The site on this ASCH domain-containing protein posed a problem of mixed chemistry. Its helices, strands and loops placed aromatic and aliphatic side chains beside lysines and aspartates, so a binder had to cover nonpolar surface while leaving charged groups access to water or a partner.

Target sequence: MNERLEFTQNWNGKLNCDSFTTMRLHNPIKYCVGAVKQVYLKGIWKGNARIIDVKRIHLSDINQFTAKLDTGLPPEDCRRLIRALYKNRPGINWDAQLIDLCLLEYQKESKEPTLFK

Starting minibinder, 87 residues: SKEKIKYVLNDFLNQLGNKDKQTLTSLLVKDKTKEAVDFIEKNADKLKKVIRKTAKKEKVKLSDKEVDEAIDLLKEMVETEGMFPKR

Backbone model:
């Protein structure tokens, strides 16, 4: 069963595109090329998407393109959003913390996953 | 003038249609800088329409020359910065 990739908001409408990005705390087990994710927006399944590229970045590496295409926000607001999303993980040194910038592509003919598999 | 153009480009990426947004995002994440510049050049007329729409939304008047300069600046930004850091 493929892992769920949860979104609380459809930032910049990106989840309506055939491919989109997400930025998550570095986890090479979860975020690797070829991994298939069940994409959920506010608990509603949007489709299954495969990670087709991963770039390791730091929060300071977020520029106008990264921020705007991923979130629609200016870079500092995007960095603030990311820090807020992980506020319950104490001890993060954002200067050193790697973030996985993932490019995902929706799979053709995706089917909503069953709840009991 | 350049500040005015940058102000409009600040919101330009948000105004792209889903297909153009997807294409640019994919090229930039894959570090295909030349292809991203080529995409901008090949689609310049369409992108100028988005720039004019964005300028109207932001209540900024751009001359035809300034719209052309906006395309040039966008290409320059792609070439120098890309989607992620150059380290």
């Amino acid at each position: 069963m493929n892992e769920r990739l949860e979104f609380t908001q459809n930032w910049n409408g990106k989840l309506n595109c055939d491919s989109f990005t997400t930025m998550r705390l570095h986890n090479p087990i979860k975020y690797c090329v070829g991994a298939v994710k069940q994409v959920y927006l506010k608990g509603i399944w949007k489709g299954n998407a495969r990670i087709i590229d991963v770039k390791r970045i730091h929060l300071s590496d977020i520029n106008q393109f990264t921020a705007k295409l991923d979130t629609g926000l200016p870079p500092e607001d995007c960095r603030r959003l990311i820090r807020a999303l992980y506020k319950n993980r104490p001890g993060i040194n954002w200067d050193a913390q790697l973030i996985d910038l993932c490019l995902l592509e929706y799979q053709k003919e995706s089917k909503e996953p069953t709840l009991f598999k | 003038s350049k500040e005015k153009i940058k102000y409009v480009l600040n919101d330009f990426l948000n105004q792209l249609g889903n297909k153009d947004k997807q294409t640019l995002t994919s090229l930039l994440v894959k570090d295909k800088t030349k292809e991203a510049v080529d995409f901008i050049e090949k689609n310049a007329d369409k992108l100028k329409k988005v720039i004019r729409k964005t300028a109207k939304k932001e209540k900024v008047k751009l001359s035809d020359k300034e719209v052309d300069e906006a395309i040039d600046l966008l290409k320059e930004m792609v070439e120098t910065e890309g989607m992620f850091p150059k380290r």

All structures and outcomes were obtained by computation, and none was measured experimentally. Each variant was made from, and compared with, the working design, meaning the best design up to that point.

## N10Y

Against the target, N10Y in helix 1 made for a better predicted binder. Asn10 had hydrogen-bonded to target Lys68 through both side chain and backbone. Tyrosine kept the backbone bond and lay against target Gln64, suggesting that covering surface was worth more here than the amide's hydrogen bond. The mutation was carried forward.

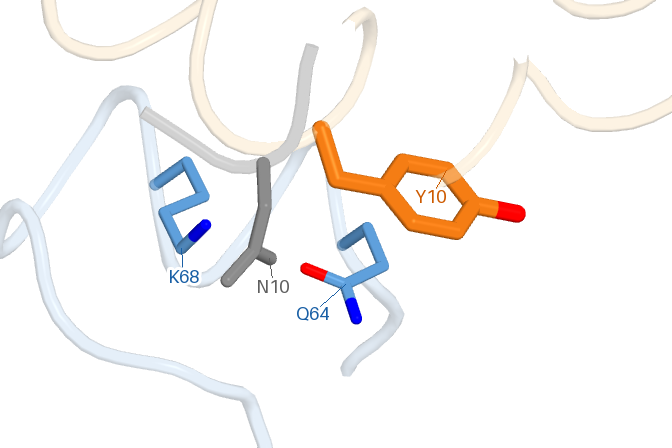
N10Y beside target Gln64 and Lys68, with the old side chain gray, the new one orange and target residues blue. Only one of the repeated predictions is pictured each time, with dashes for its possible hydrogen bonds; the text counts only contacts that most of the models share.

## L13W

Judged against the working design, the variant with L13W in helix 1 had a far looser predicted hold. Leu13 had nestled against target Phe65, Lys68 and Leu69, whereas tryptophan could not be placed reliably. The indole may have been too bulky, although the uncertain structure left this tentative. Leucine was retained.

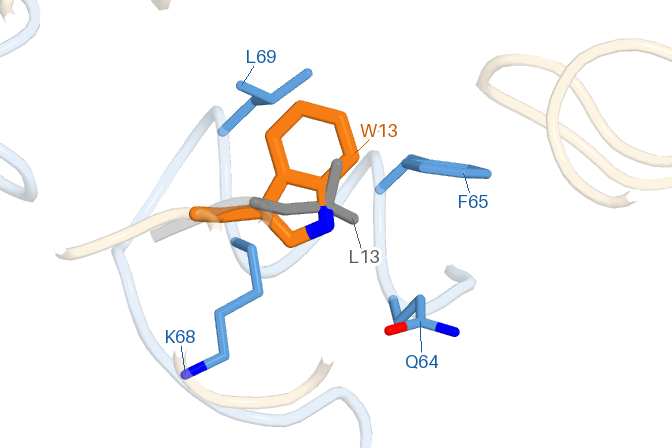
L13W with target Gln64, Phe65, Lys68 and Leu69.

## N14P

After N14P in helix 1, the binder was expected to bind tighter. Proline gave up the asparagine's hydrogen bond to the backbone of target Gly72 but rested against both Gly72 and Lys68. Binder Asp11 gained a salt bridge to target Lys68, binder Gln22 shifted from target Ser19 toward Cys17 and Asp18, and binder Met83 left target Phe65. The rigid ring may have settled the neighboring helices favorably. Pro14 entered the working design.

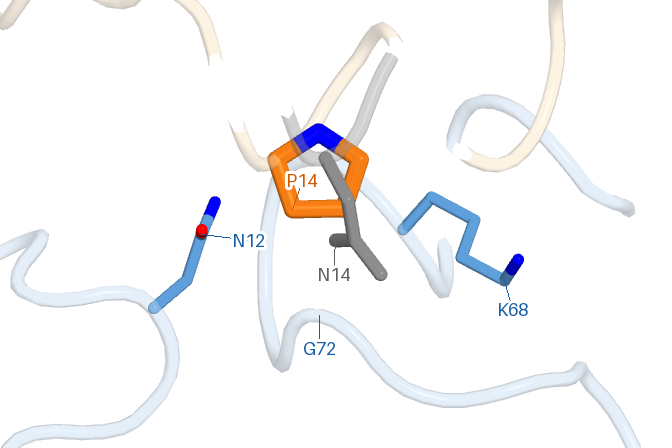
N14P with target Asn12, Lys68 and Gly72.

## K30L and F84V

With K30L in helix 2 and F84V in the C-terminal loop, recognition of the target was predicted to improve. Leu30 kept the lysine's contact with target Leu103, a natural partner for an aliphatic group, and added Asp53. Val84 preserved the phenylalanine's contact with target Lys55 but lost Ile57 and Leu101, while binder Met83 regained target Phe65. Both mutations were kept, and neither could be credited alone.

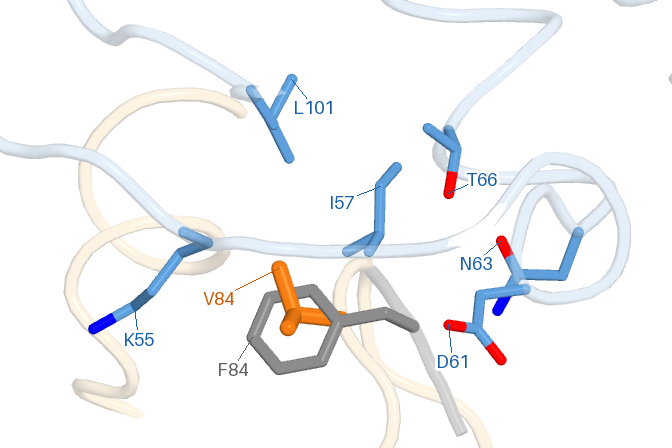
F84V with target Lys55, Ile57, Asp61, Asn63, Thr66 and Leu101.

## F12M

F12M in helix 1 made for a better binder in the computed comparison. Neither side chain touched the target consistently, but binder Tyr10 gained contact with target Phe65. The benefit was presumably indirect, perhaps because flexible methionine let the helix sit differently. Met12 was adopted.

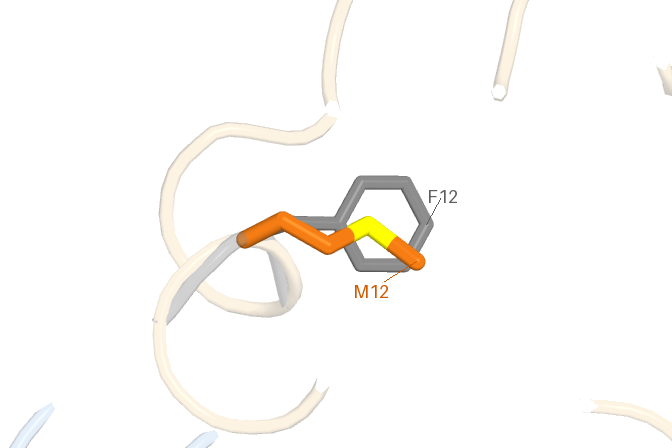
F12M, with no target residue near enough to be drawn.

## Y10L

Relative to the working design, the modelled hold of the Y10L variant was looser. At this helix 1 position, leucine still met target Gln64 but no longer reached Phe65, and binder Leu13 lost target Leu69. The smaller side chain apparently could not replace the broad aromatic ring, and tyrosine stayed.

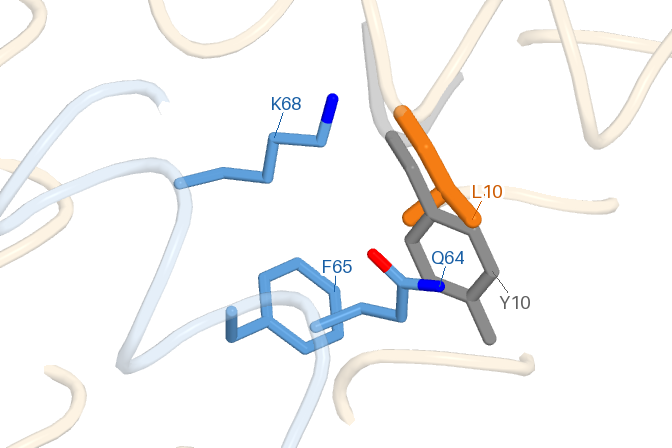
Y10L with target Gln64, Phe65 and Lys68.

## P85N

After P85N in the C-terminal loop, the binder was expected to bind much as before. Asparagine maintained the proline's packing against target Asp61 and hydrogen-bonded to the backbones of Ser60 and Asp61. Binder Met83 gained a bond to the backbone of target Thr66, and binder Val84 moved from target Lys55 to Ile57 and Asp61. The new bonds may only have repaid the cost of displacing water and freeing the loop. Proline was kept.

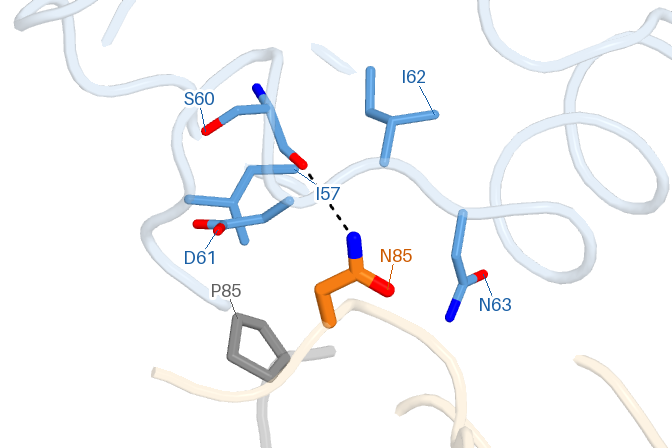
P85N with target Ile57, Ser60, Asp61, Ile62 and Asn63.

## N18H

With N18H in helix 2, recognition was predicted to continue essentially unaltered. Histidine leaned on target Cys17 just as asparagine had, and its ring found no additional partner. The mutation was not adopted.

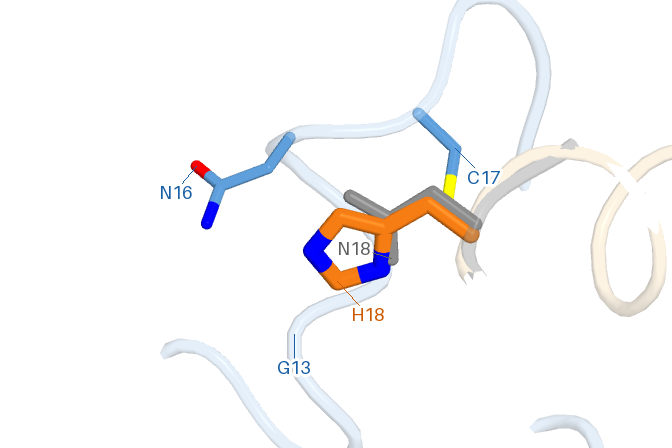
N18H with target Gly13, Asn16 and Cys17.

## L13W and T25M

Together, L13W in helix 1 and T25M in helix 2 made for a far worse predicted binder. Trp13 met the same target residues as leucine: Phe65, Lys68 and Leu69. Met25 lay against target Phe20 and Leu69, where threonine had only grazed Thr21 and Leu69. Despite gains elsewhere, binder Tyr10, Pro14 and Ser26 lost their respective contacts with target Phe65, Lys68 and Ser19. Given its effect alone, the bulky tryptophan was the likelier cause, but T25M was never isolated. Both were discarded.

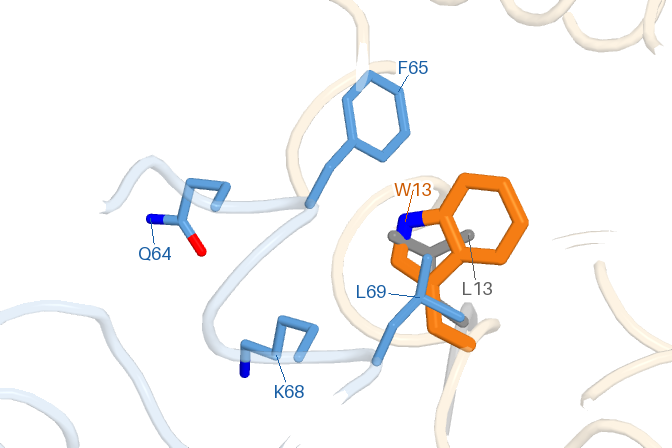
L13W in the double variant, with target Gln64, Phe65, Lys68 and Leu69.

## D31N and M83R

The variant bearing the loop mutations D31N and M83R had a computed hold neither firmer nor looser than the working design's. Asn31 only brushed target Lys55, with which aspartate had formed a salt bridge. Arg83 lost the methionine's packing against target Phe65, Thr66 and Leu69, and its backbone bond moved from Thr66 to Asn63. Among other rearrangements, binder Leu24 and Val84 reached target Leu69 and Leu101, respectively, which may have compensated. Neither mutation was kept.

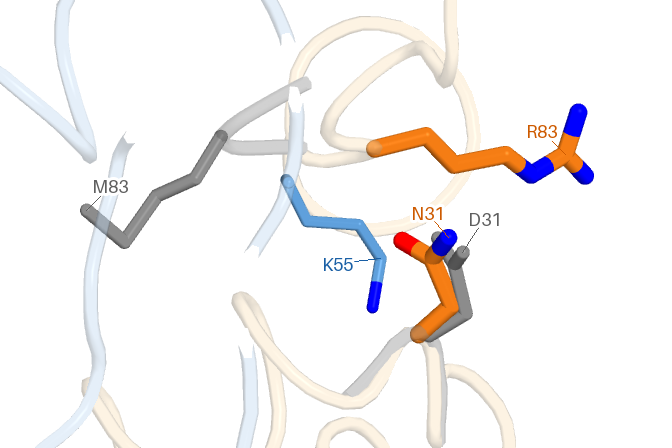
M83R and D31N with target Lys55, the old binder superimposed on the new pose.

## D11Q

After D11Q in helix 1, predicted binding remained about the same. A hydrogen bond replaced the salt bridge to target Lys68, suggesting that a neutral polar partner sufficed for this lysine. Asp11 remained in place.

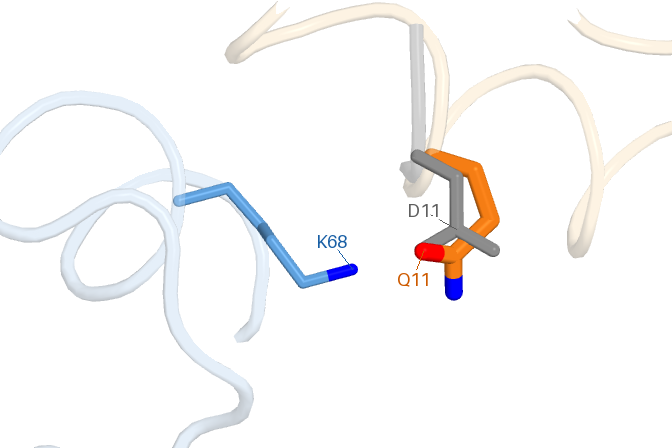
D11Q with target Lys68.

## V78W

With V78W in helix 4, recognition was expected to stay much as it was. Tryptophan, like valine, sat against target Phe65. Surrounding contacts were traded: binder Leu74 lost target Phe65, for example, while binder Tyr10 gained target Lys68. The position seemed to accommodate bulk without rewarding it, and valine was retained.

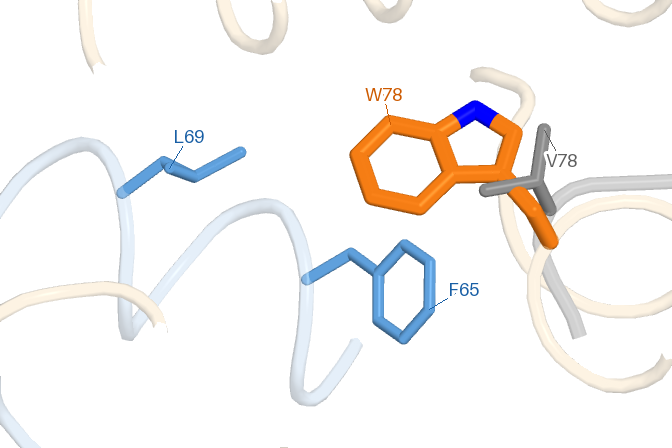
V78W with target Phe65 and Leu69.

## L30Y

L30Y in helix 2 made for a binder of essentially unchanged predicted strength. Tyrosine preserved the leucine's contacts with target Asp53 and Leu103, touched Ile52 and hydrogen-bonded to its backbone. These gains were possibly offset, since binder Asp31 lost its salt bridge to target Lys55 and binder Ser26 withdrew from target Leu103. Leu30 stayed.

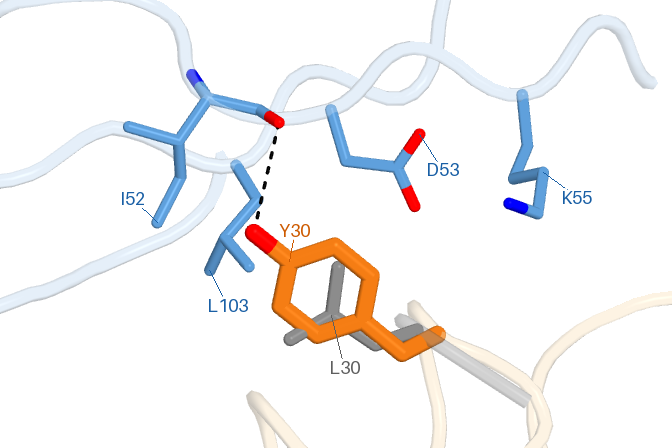
L30Y with target Ile52, Asp53, Lys55 and Leu103.

## M77L

Compared with the working design, the variant with M77L in helix 4 had a similar modelled hold. Both side chains adjoined target Phe65, whose ring apparently accepted either nonpolar partner. Methionine was kept.

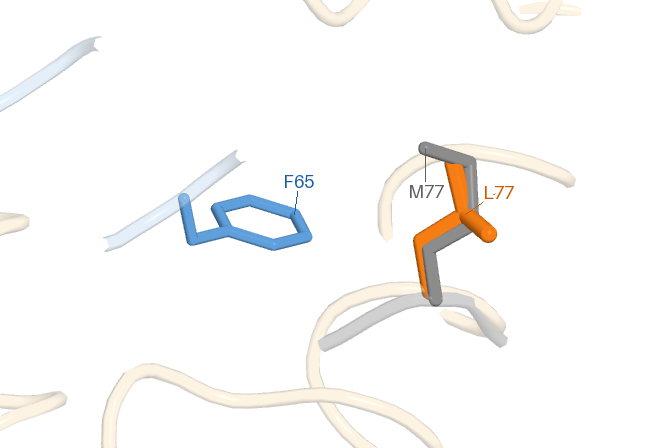
M77L with target Phe65.

## E81I

After E81I in helix 4, the binder was expected to bind as before. Isoleucine took over the glutamate's contact with target Phe65, for which the glutamate's methylene groups had perhaps already supplied enough nonpolar surface. The mutation was set aside.

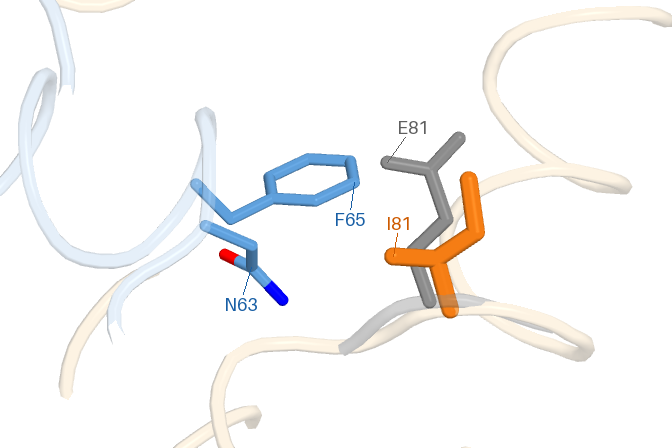
E81I with target Asn63 and Phe65.

## V78I

With V78I in helix 4, computed recognition was effectively unaltered. Isoleucine maintained the nonpolar contact with target Phe65, and its extra carbon reached no new partner. The working design kept valine.

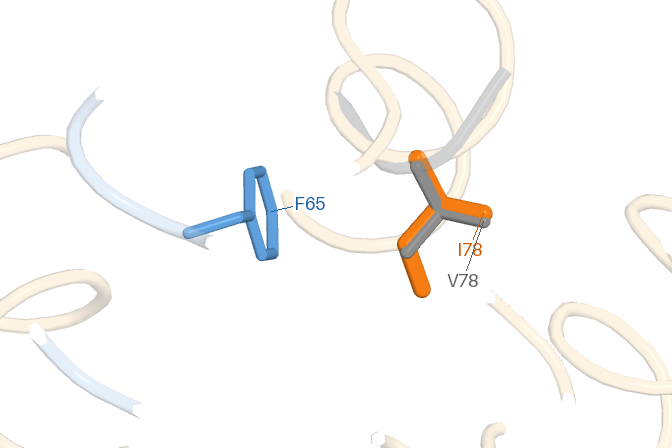
V78I with target Phe65.

## S26N

Against the target, S26N in helix 2 made for a comparable predicted binder. The amide apparently stood in for the hydroxyl, since asparagine reproduced both the hydrogen bond to target Ser19 and the contact with Leu103. Serine was retained.

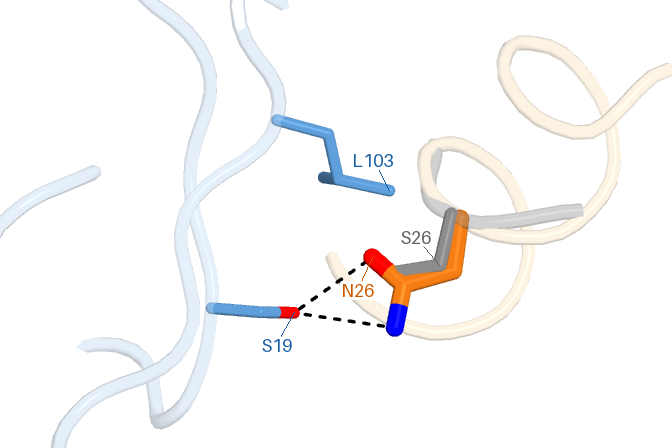
S26N with target Ser19 and Leu103.

## V78R

Judged against the working design, the V78R variant's predicted hold was far looser. Valine had reached from helix 4 to target Phe65, whereas arginine found no lasting target contact. Binder Ser26 also lost target Leu103, although binder Val84 gained target Ile57. Because tryptophan had been tolerated, charge in a nonpolar environment was a more plausible cause than size. The mutation was rejected.

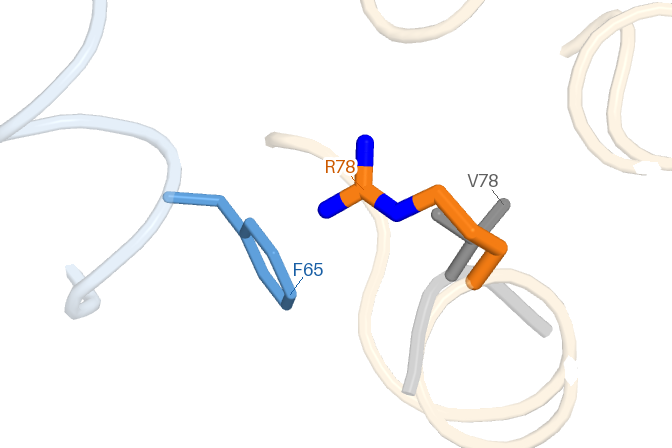
V78R with target Phe65.

## P85E

After P85E in the C-terminal loop, binding was predicted to remain about level. Glutamate kept the proline's contact with target Asp61 and added a hydrogen bond between their backbones, while binder Met83 formed a similar bond with target Thr66. Binder Tyr10 and Val84 lost target Phe65 and Lys55, respectively. As with asparagine, added bonding may have been balanced by lost rigidity, and proline stayed.

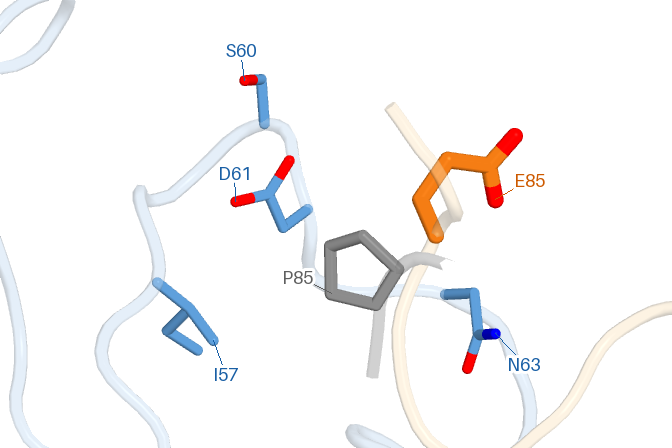
P85E with target Ile57, Ser60, Asp61 and Asn63.

## The resulting design

The best design overall carried N10Y, F12M, N14P, K30L and F84V. It was predicted to bind far better than the starting design, and its interface was modelled with confidence.

Final sequence: SKEKIKYVLYDMLPQLGNKDKQTLTSLLVLDKTKEAVDFIEKNADKLKKVIRKTAKKEKVKLSDKEVDEAIDLLKEMVETEGMVPKR

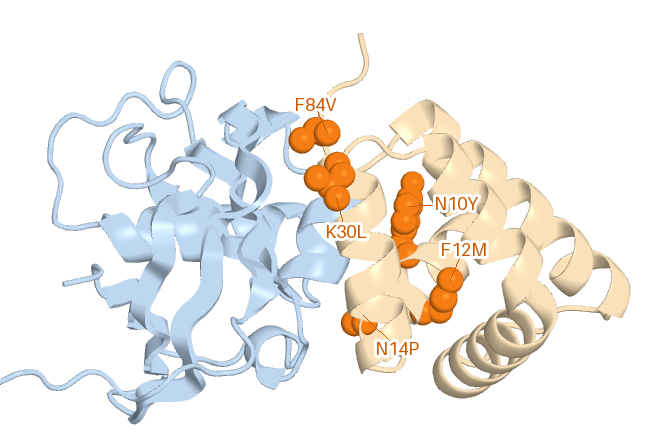
The whole final complex, with the target pale blue, the binder pale orange and side chains that differ from the start as orange spheres.

The predictions favored a largely nonpolar enclosure around target Phe65, formed by binder Tyr10, Leu13, Leu28, Leu74, Met77, Val78, Glu81 and Met83. In helix 1, they preferred tyrosine to asparagine or leucine at position 10, with methionine at 12, leucine at 13 and proline at 14. Binder Leu30, facing target Asp53 and Leu103, and binder Val84, facing target Lys55, were favored as a pair.

Polar contacts completed the interface, with binder Asp11, Lys21, Gln22, Ser26 and Asp31 engaging target Lys68, Asn12, Asp18, Ser19 and Lys55, respectively. Positions 11 and 26 accepted other hydrogen-bonding side chains, and extra hydrogen bonds at 30 or 85 brought no predicted gain. Above all, the predictions favored avoiding tryptophan's bulk at binder position 13 and keeping position 78 nonpolar, whether small or large, without the charge of arginine.